# Mutating a nanobody against an oxygenase ferredoxin subunit

The target was the ferredoxin subunit of a non-heme iron oxygenase from Pseudomonadota.

Target sequence: MNWTRIAAVDEVEDDAGMPFKLDGRDLALFRSGGEFFAADNVCTHQYALLTDGYVEDGCVECPLHQAQFDLRTGEPRCAPATQPIRIYPVKVEDEAVYVAVE

Starting nanobody, numbered sequentially along the chain: QVKLEESGGGLVQAGGSLRLSCAASERNENFVAFAWFRQAPGAEREFVAVISWRHGSSYYADSVKGRFTISRDNAKVTVYLQMNNLKREDTAVYFCAVLIRQGPRGRGPVEDYWGQGTQVTVSS

Backbone model:
């Protein structure tokens, strides 16, 4: 598992997301309840970016059609979303956030 | 009601470049993202690129990755599409769209508003 440093802990506001690219992937790093999560940044609508959405209680809401995804599992919580988003491993070490895409 | 004005289209030879502009008629604190779409004759409208208004991050359709670049100028409330290495398949009417969050406290639905389109024609 290849860990890549994405950001310092303080660079991500709580209840918010930060877009980043890793290995050609369009990803997002989210913070909710002090915990960090990494996911695909492109919603199922292809032109909605999840970092533009609302983050609360370990969930992100897509800006289009208000689809909600659990940031821990990637599973949709309600209609209209029926397909999960991909979640990536995250760890915090030395006040920095690391993500692995493998 | 926000209005979008696209410009910069025209006729260009294959391998050439064009820069499209999309100017919004007003600033709006609820802008979420701007996008470019295109529609070739006899085809469905297809996604080209999107840029987050707040973050400035972008995403592209596979068919244009590496050739097209979306960018924004927040001060001019304008979004650009730089199109390089144009191919005949890029011939289409290009539409700009803006996604605006409706409702109070940032929790309302997002609705899209569209420009009239600008024609891009790539000749051999």
């Amino acid at each position: 598992m290849n860990w890549t440093r994405i950001a310092a802990v303080d660079e991500v506001e709580d209840d918010a997301g930060m877009p980043f690219k890793l290995d050609g992937r369009d990803l997002a790093l989210f913070r909710s309840g002090g915990e960090f999560f990494a996911a695909d940044n492109v919603c199922t609508h292809q032109y909605a970016l999840l970092t533009d959405g609302y983050v609360e209680d370990g969930c992100v809401e897509c800006p289009l059609h208000q689809a909600q995804f659990d940031l821990r599992t990637g599973e949709p919580r309600c209609a209209p979303a029926t397909q999960p988003i991909r979640i990536y491993p995250v760890k915090v070490e030395d006040e920095a956030v690391y993500v692995a895409v493998e | 009601q926000v209005k979008l004005e696209e410009s910069g289209g025209g006729l260009v030879q294959a391998g050439g470049s064009l820069r499209l502009s999309c100017a919004a008629s007003e600033r709006n604190e609820n802008f979420v993202a701007f996008a470019w779409f295109r529609q070739a004759p006899g085809a469905e409208r297809e996604f080209v690129a999107v840029i987050s208004w707040r973050h400035g991050s972008s995403y592209y359709a596979d068919s244009v990755k590496g050739r097209f670049t979306i960018s924004r100028d927040n001060a001019k409330v304008t979004v650009y599409l730089q199109m390089n290495n144009l191919k005949r398949e890029d011939t289409a009417v290009y539409f700009c769209a803006v996604l605006i969050r409706q409702g109070p406290r940032g929790r309302g639905p997002v609705e899209d508003y569209w420009g009239q389109g600008t024609q891009v024609t790539v000749s051999s």

The site on the target comprised strand residues (Gly17 to Lys21, Asp26, Tyr54, Glu56), helical Thr51 and Asp52, and loop residues including Val42, Tyr47 to Leu49, Pro63 and Leu64. All structures and effects on binding were computed, not measured. Each round mutated the best design so far, called the parent.

## Round 1

Val32His/Ala33Asn altered CDR1, where the valine lay against target Asp52 and Pro63 and the alanine grazed Asp52. Predicted affinity decreased sharply, and the parent was kept. No reliable pose emerged; larger polar side chains may not fit here.

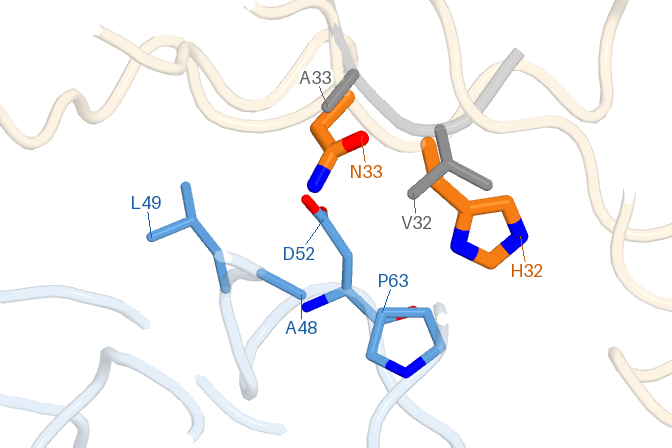
Val32His/Ala33Asn near target Asp52 and Pro63, with old side chains gray, new ones orange and target residues blue. Here and below, any dashes link polar atoms that lie close in one sampled model; the text goes by what most predictions agree on, which may be fewer bonds.

## Round 2

Arg101Tyr replaced a CDR3 residue hydrogen-bonded to the backbone of target Asp52. Predicted affinity was essentially unchanged, so arginine stayed. Tyrosine also bonded to that backbone, suggesting that the positive charge was dispensable.

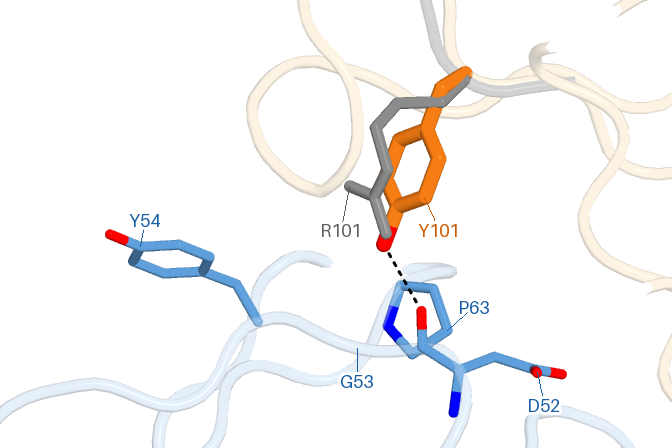
Arg101Tyr beside target Asp52, Gly53, Tyr54 and Pro63.

## Round 3

In CDR2, Ser52Asn/Tyr59Asn changed a serine hydrogen-bonded to target Asp52 and a tyrosine resting on target Asp26 and Val42. The variant came out far behind in the prediction and was dropped. It could not be placed with confidence, so contacts offered no explanation.

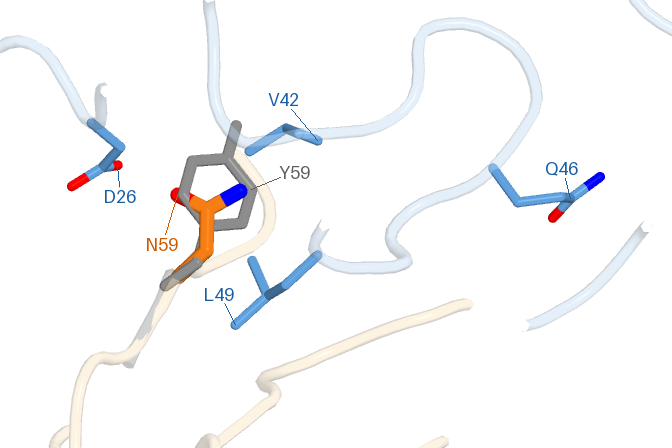
Tyr59Asn near target Asp26, Val42, Gln46 and Leu49.

## Round 4

Asp112Glu lengthened a CDR3 side chain that only brushed target Tyr47. Predicted affinity increased, making this the new parent. Glutamate hydrogen-bonded to Tyr47 and lay against target Leu64, although binder Tyr59 left target Asp26. The extra methylene probably brought the carboxylate within reach of the tyrosine.

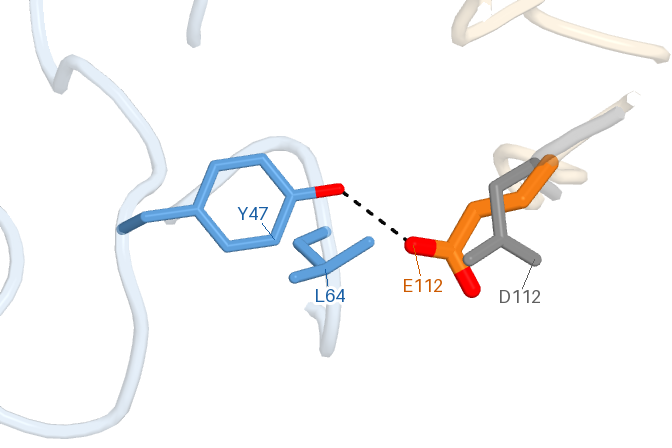
Asp112Glu with target Tyr47 and Leu64.

## Round 5

His55Phe/Val110Thr combined CDR2 and CDR3 mutations. The histidine had touched target Pro19 and Thr51, bonding to the latter's backbone, while the valine had touched target Pro63. The pair came out ahead in the prediction and was carried forward. Phenylalanine kept the packing without the hydrogen bond, and threonine added a bond to the Pro63 backbone. Either a more hydrophobic ring or the new hydroxyl could have accounted for the gain.

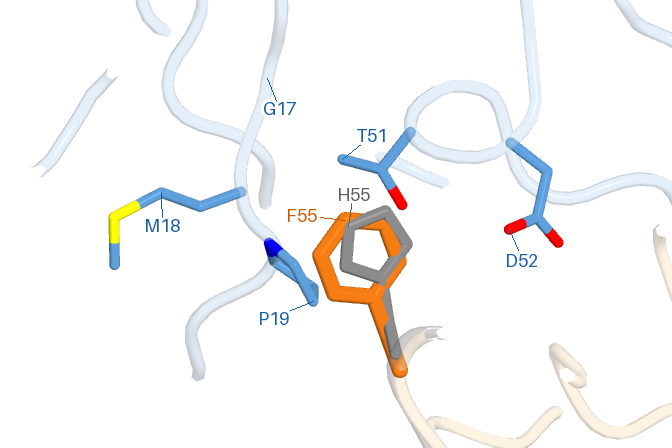
His55Phe beside target Met18, Pro19, Thr51 and Asp52.

## Round 6

Val50Tyr/Ser57Phe enlarged CDR2 residues that had contacted target Tyr47 and Leu49 (the valine) and Pro19 (the serine). This design was expected to be a much stronger binder and became the parent.

Tyr50 covered target Tyr47, Ala48 and Leu49, and hydrogen-bonded to Asp52 and the Leu49 backbone. Phe57 spread across target Pro19, Phe20, Lys21, Asp26 and Leu49. Nearby, binder Ser58 formed a backbone hydrogen bond with target Lys21, and binder Tyr59 regained target Asp26 and bonded to the Tyr47 backbone. Binder Val32 lost target Pro63. The rings apparently filled space the smaller residues had left open, seating CDR2 more closely.

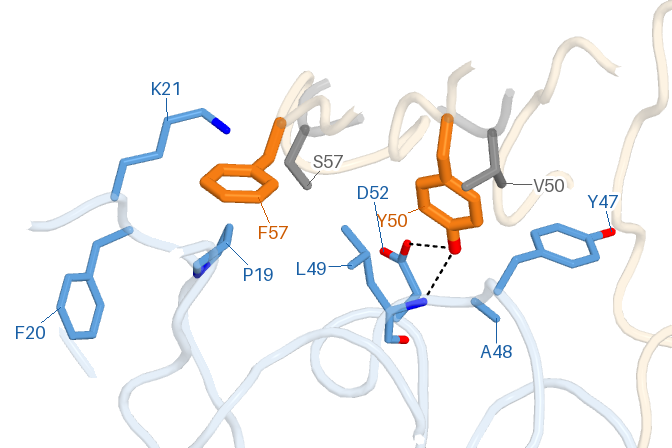
Val50Tyr/Ser57Phe against target Pro19 to Lys21, Tyr47 to Leu49 and Asp52.

## Round 7

Ala33Lys put a positive charge in CDR1, where alanine scarcely reached target Asp52. A large decrease in predicted affinity followed, and the mutation was discarded. The model found no dependable pose. As in round 1, a larger residue may have lacked room, even one complementary in charge to the aspartate.

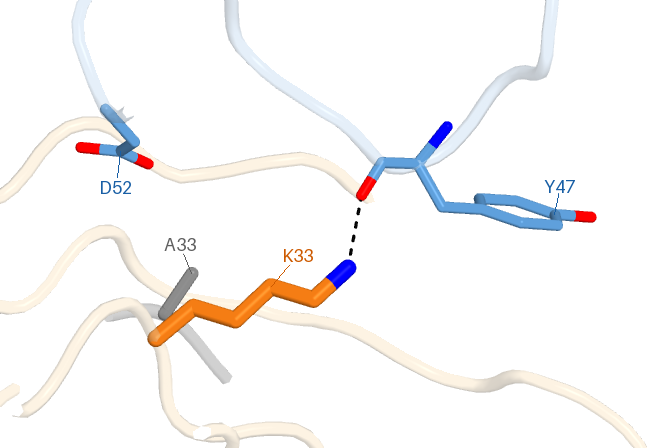
Ala33Lys near target Tyr47 and Asp52.

## Round 8

Tyr50Val/Glu112Asp reverted the tyrosine bridging target Leu49 and Asp52 and the glutamate bonded to target Tyr47. The variant fell far behind the parent in the prediction and was set aside. Valine touched only Tyr47, aspartate made no lasting contact, and binder Tyr59 lost the Tyr47 backbone and Leu49. Both shorter side chains probably lacked reach.

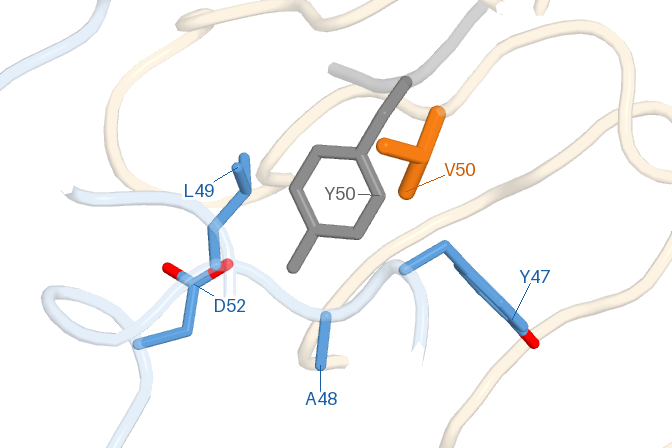
Tyr50Val with target Tyr47, Ala48, Leu49 and Asp52.

## Round 9

Ala35Lys/Tyr59Val changed a CDR1 alanine at the edge of target Tyr47 and a tyrosine that contacted target Asp26, Val42, Leu49 and the Tyr47 backbone. A much weaker binder was expected, and the parent stood. Lysine merely skimmed target Tyr47 and Leu64, while valine retained only Asp26 and Leu49. Binder Phe37 and Leu99 lost contact with Tyr47, and Glu112 lost its bond to it, suggesting that the cluster around this ring had been disturbed.

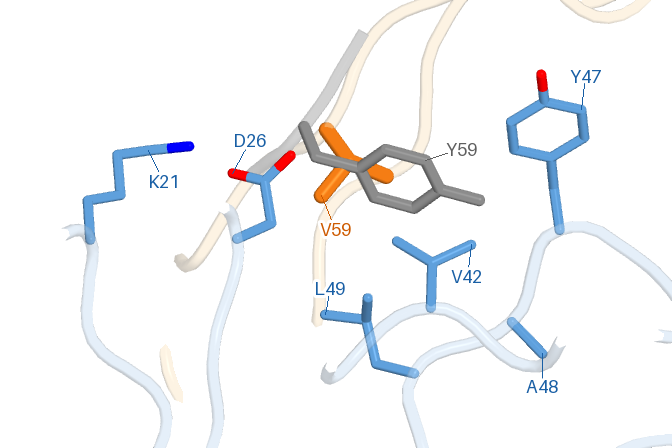
Tyr59Val among target Asp26, Val42, Tyr47 and Leu49.

## Round 10

Phe55Glu/Ser58Arg charged two CDR2 positions. The phenylalanine had covered target Met18, Pro19 and Thr51, and the serine's backbone had bonded to target Lys21. Predicted affinity decreased, and neither mutation was kept. Arginine preserved the backbone bond, but glutamate retained only Pro19 and sat close to target Asp52. Lost packing and like-charge repulsion were plausible causes.

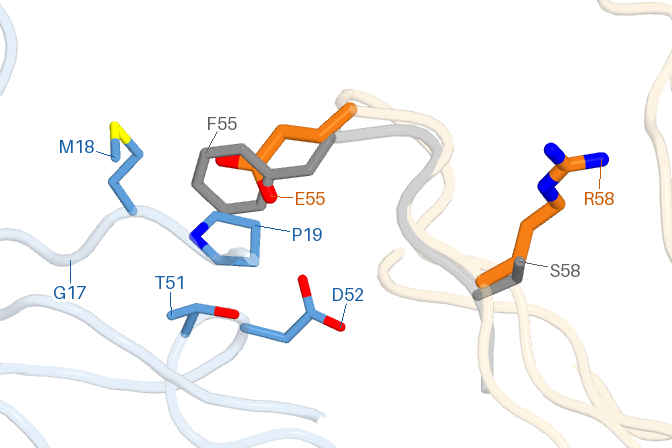
Phe55Glu/Ser58Arg, with target Met18, Pro19, Thr51 and Asp52.

## Round 11

Tyr59Thr/Leu99Val shortened the tyrosine spanning target Asp26, Val42 and Leu49 and a CDR3 leucine against target Tyr47 and Leu64. The prediction placed the pair far behind, leaving the parent unchanged. Threonine still bonded to the Tyr47 backbone and touched Leu49, but valine reached only Leu64. Binder Tyr50 lost its bond to Leu49, and binder Phe57 left Asp26 and Leu49. Reduced bulk may have loosened the neighbouring contacts.

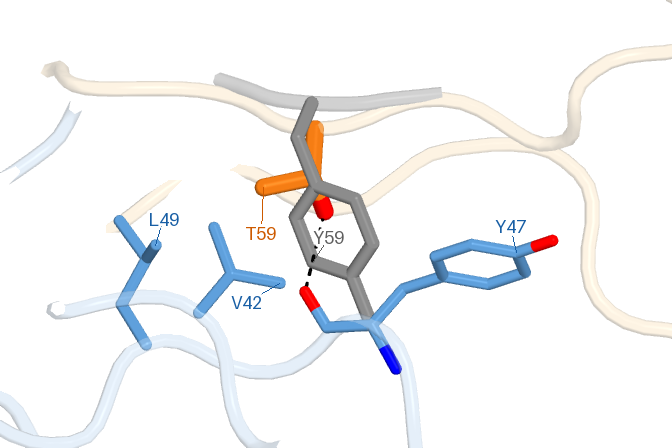
Tyr59Thr near target Val42, Tyr47 and Leu49, with the old binder superimposed on the new pose.

## Round 12

Tyr50Val/Phe55His replaced the tyrosine bonded to target Leu49 and Asp52 and the phenylalanine over target Met18, Pro19 and Thr51. Predicted affinity decreased greatly, and the variant was dropped. Histidine recovered its bond to the Thr51 backbone but missed Met18. Valine touched Tyr47 and Leu49 without hydrogen bonding, and binder Tyr59 again lost its hold on those target residues. The recovered bond apparently could not compensate.

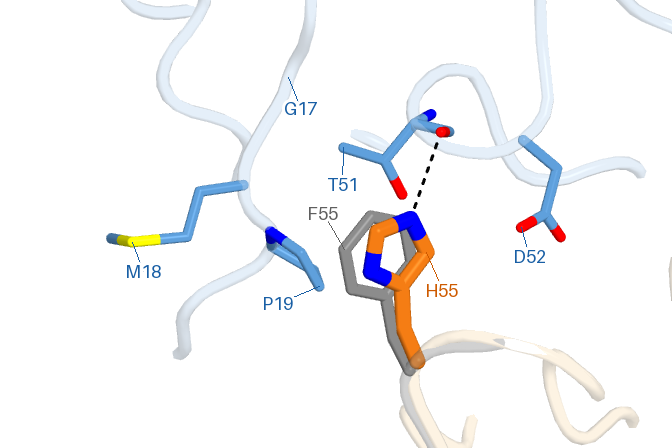
Phe55His beside target Met18, Pro19, Thr51 and Asp52.

## Round 13

Tyr50Val/Thr110Val removed the side chains bonded to target Leu49 and Asp52 and to the target Pro63 backbone, respectively. This design was expected to bind much more weakly and was not retained. Both valines made only nonpolar contacts, and binder Tyr59 lost the same contacts as before. That recurring loss suggested that Tyr50 helped position Tyr59.

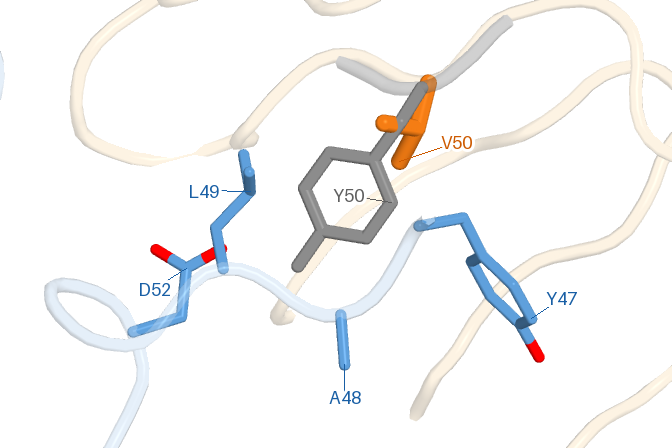
Tyr50Val against target Tyr47, Ala48, Leu49 and Asp52.

## Round 14

Tyr50Phe deleted only the hydroxyl from the residue bonded to target Asp52 and the Leu49 backbone. Predicted affinity decreased steeply, so tyrosine remained. Phenylalanine still covered target Tyr47 to Leu49 and also reached Gln46, but made no hydrogen bonds. Binder Ser58 lost its bond to target Lys21, and binder Tyr59 lost target Asp26 and the Tyr47 backbone. A ring alone was therefore insufficient, and the hydroxyl probably anchored CDR2.

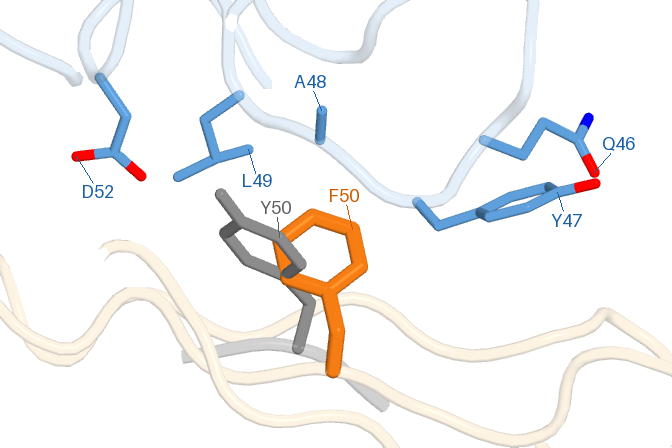
Tyr50Phe with target Gln46 to Leu49 and Asp52.

## Round 15

Thr110Arg replaced the CDR3 threonine bonded to the backbone of target Pro63. It came out behind in the prediction and was discarded. Arginine lay along target Pro63 and Leu64 and bonded to the Leu64 backbone instead, while binder Leu99 lost target Tyr47. The long side chain may have displaced neighbouring packing.

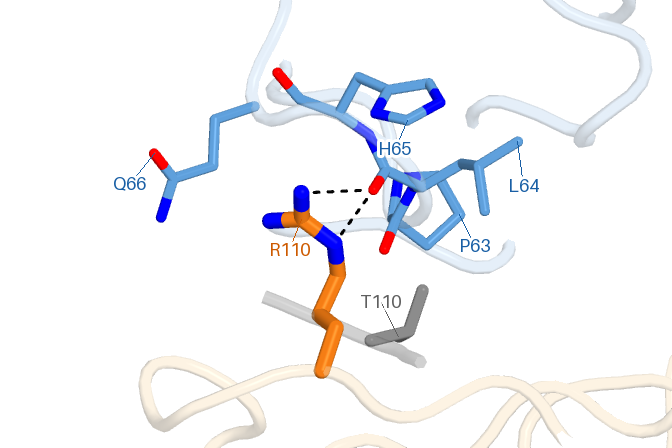
Thr110Arg beside target Pro63, Leu64, His65 and Gln66.

## Round 16

Phe55His/Phe57Ser restored the starting residues in place of rings that together covered target Met18 to Lys21, Asp26, Leu49 and Thr51. A weaker binder was expected, and the parent was kept. Histidine contacted Pro19 and Thr51, bonding to the latter's backbone, whereas serine reached only Pro19. Reduced coverage of the target strand was the likely cost.

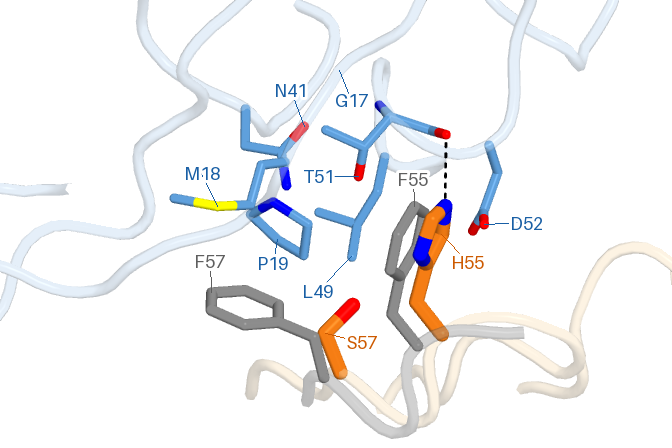
Phe55His/Phe57Ser near target Met18, Pro19, Leu49 and Thr51.

## Round 17

Phe55Asp/Phe57Arg substituted charged residues for the same rings flanking target Pro19. The variant came out far behind in the prediction and was not adopted. Aspartate lost the packing and lay near target Asp52, while arginine touched only Pro19 and Leu49, forming no salt bridge with target Asp26. Binder Ser58 and Tyr59 lost target Lys21 and Asp26, respectively. As in round 10, repulsion probably compounded the loss of nonpolar contact.

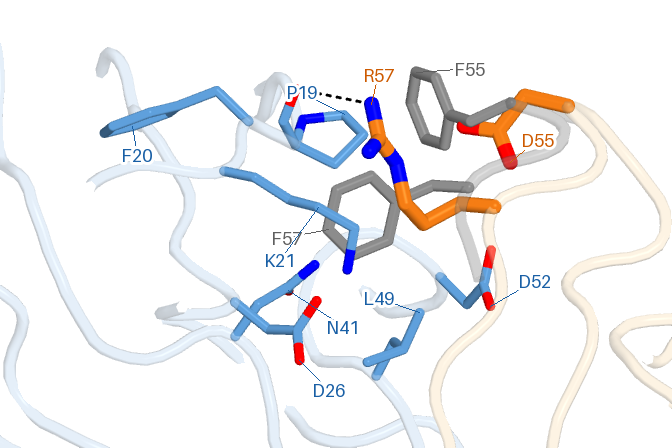
Phe55Asp/Phe57Arg among target Pro19, Phe20, Lys21, Asp26, Leu49 and Asp52.

## What the target wants from a binder

The best design arose in round 6 and carried Val50Tyr/His55Phe/Ser57Phe/Val110Thr/Asp112Glu. It had a confidently modelled interface and was expected to be a much stronger binder than the starting nanobody.

Final sequence: QVKLEESGGGLVQAGGSLRLSCAASERNENFVAFAWFRQAPGAEREFVAYISWRFGFSYYADSVKGRFTISRDNAKVTVYLQMNNLKREDTAVYFCAVLIRQGPRGRGPTEEYWGQGTQVTVSS

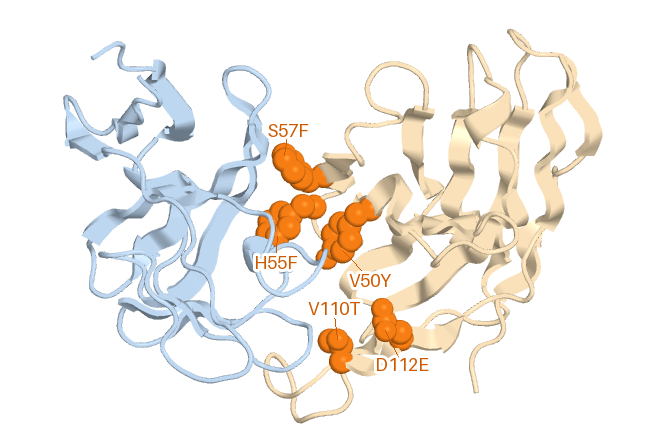
The final complex, with the target pale blue, the binder pale orange and side chains differing from the start as orange spheres.

The predictions favored an aromatic CDR2. The clearest requirement was binder Tyr50, with both its ring and its hydroxyl, bridging target Leu49 and Asp52. Phenylalanines at binder positions 55 and 57 suited the surface around target Pro19, and binder Tyr59 extended the contact to target Val42, although these were only tested in paired mutations.

Target Tyr47 was surrounded by binder Phe37, Phe47 and Leu99, and the predictions preferred glutamate to aspartate at binder position 112 to reach it. A small hydrogen-bond donor, binder Thr110, suited the target Pro63 backbone, while binder position 101 accepted arginine or tyrosine. Binder Arg107 formed a salt bridge with target Glu56 but was never varied.

The predictions argued against larger residues at binder position 33, acids at 55 near target Asp52, smaller side chains at 50 and 59, and arginine at 110. Apart from lysine at 33 and arginine at 110, these warnings rested on combined mutations or, at position 50, on the loss of the tyrosine hydroxyl.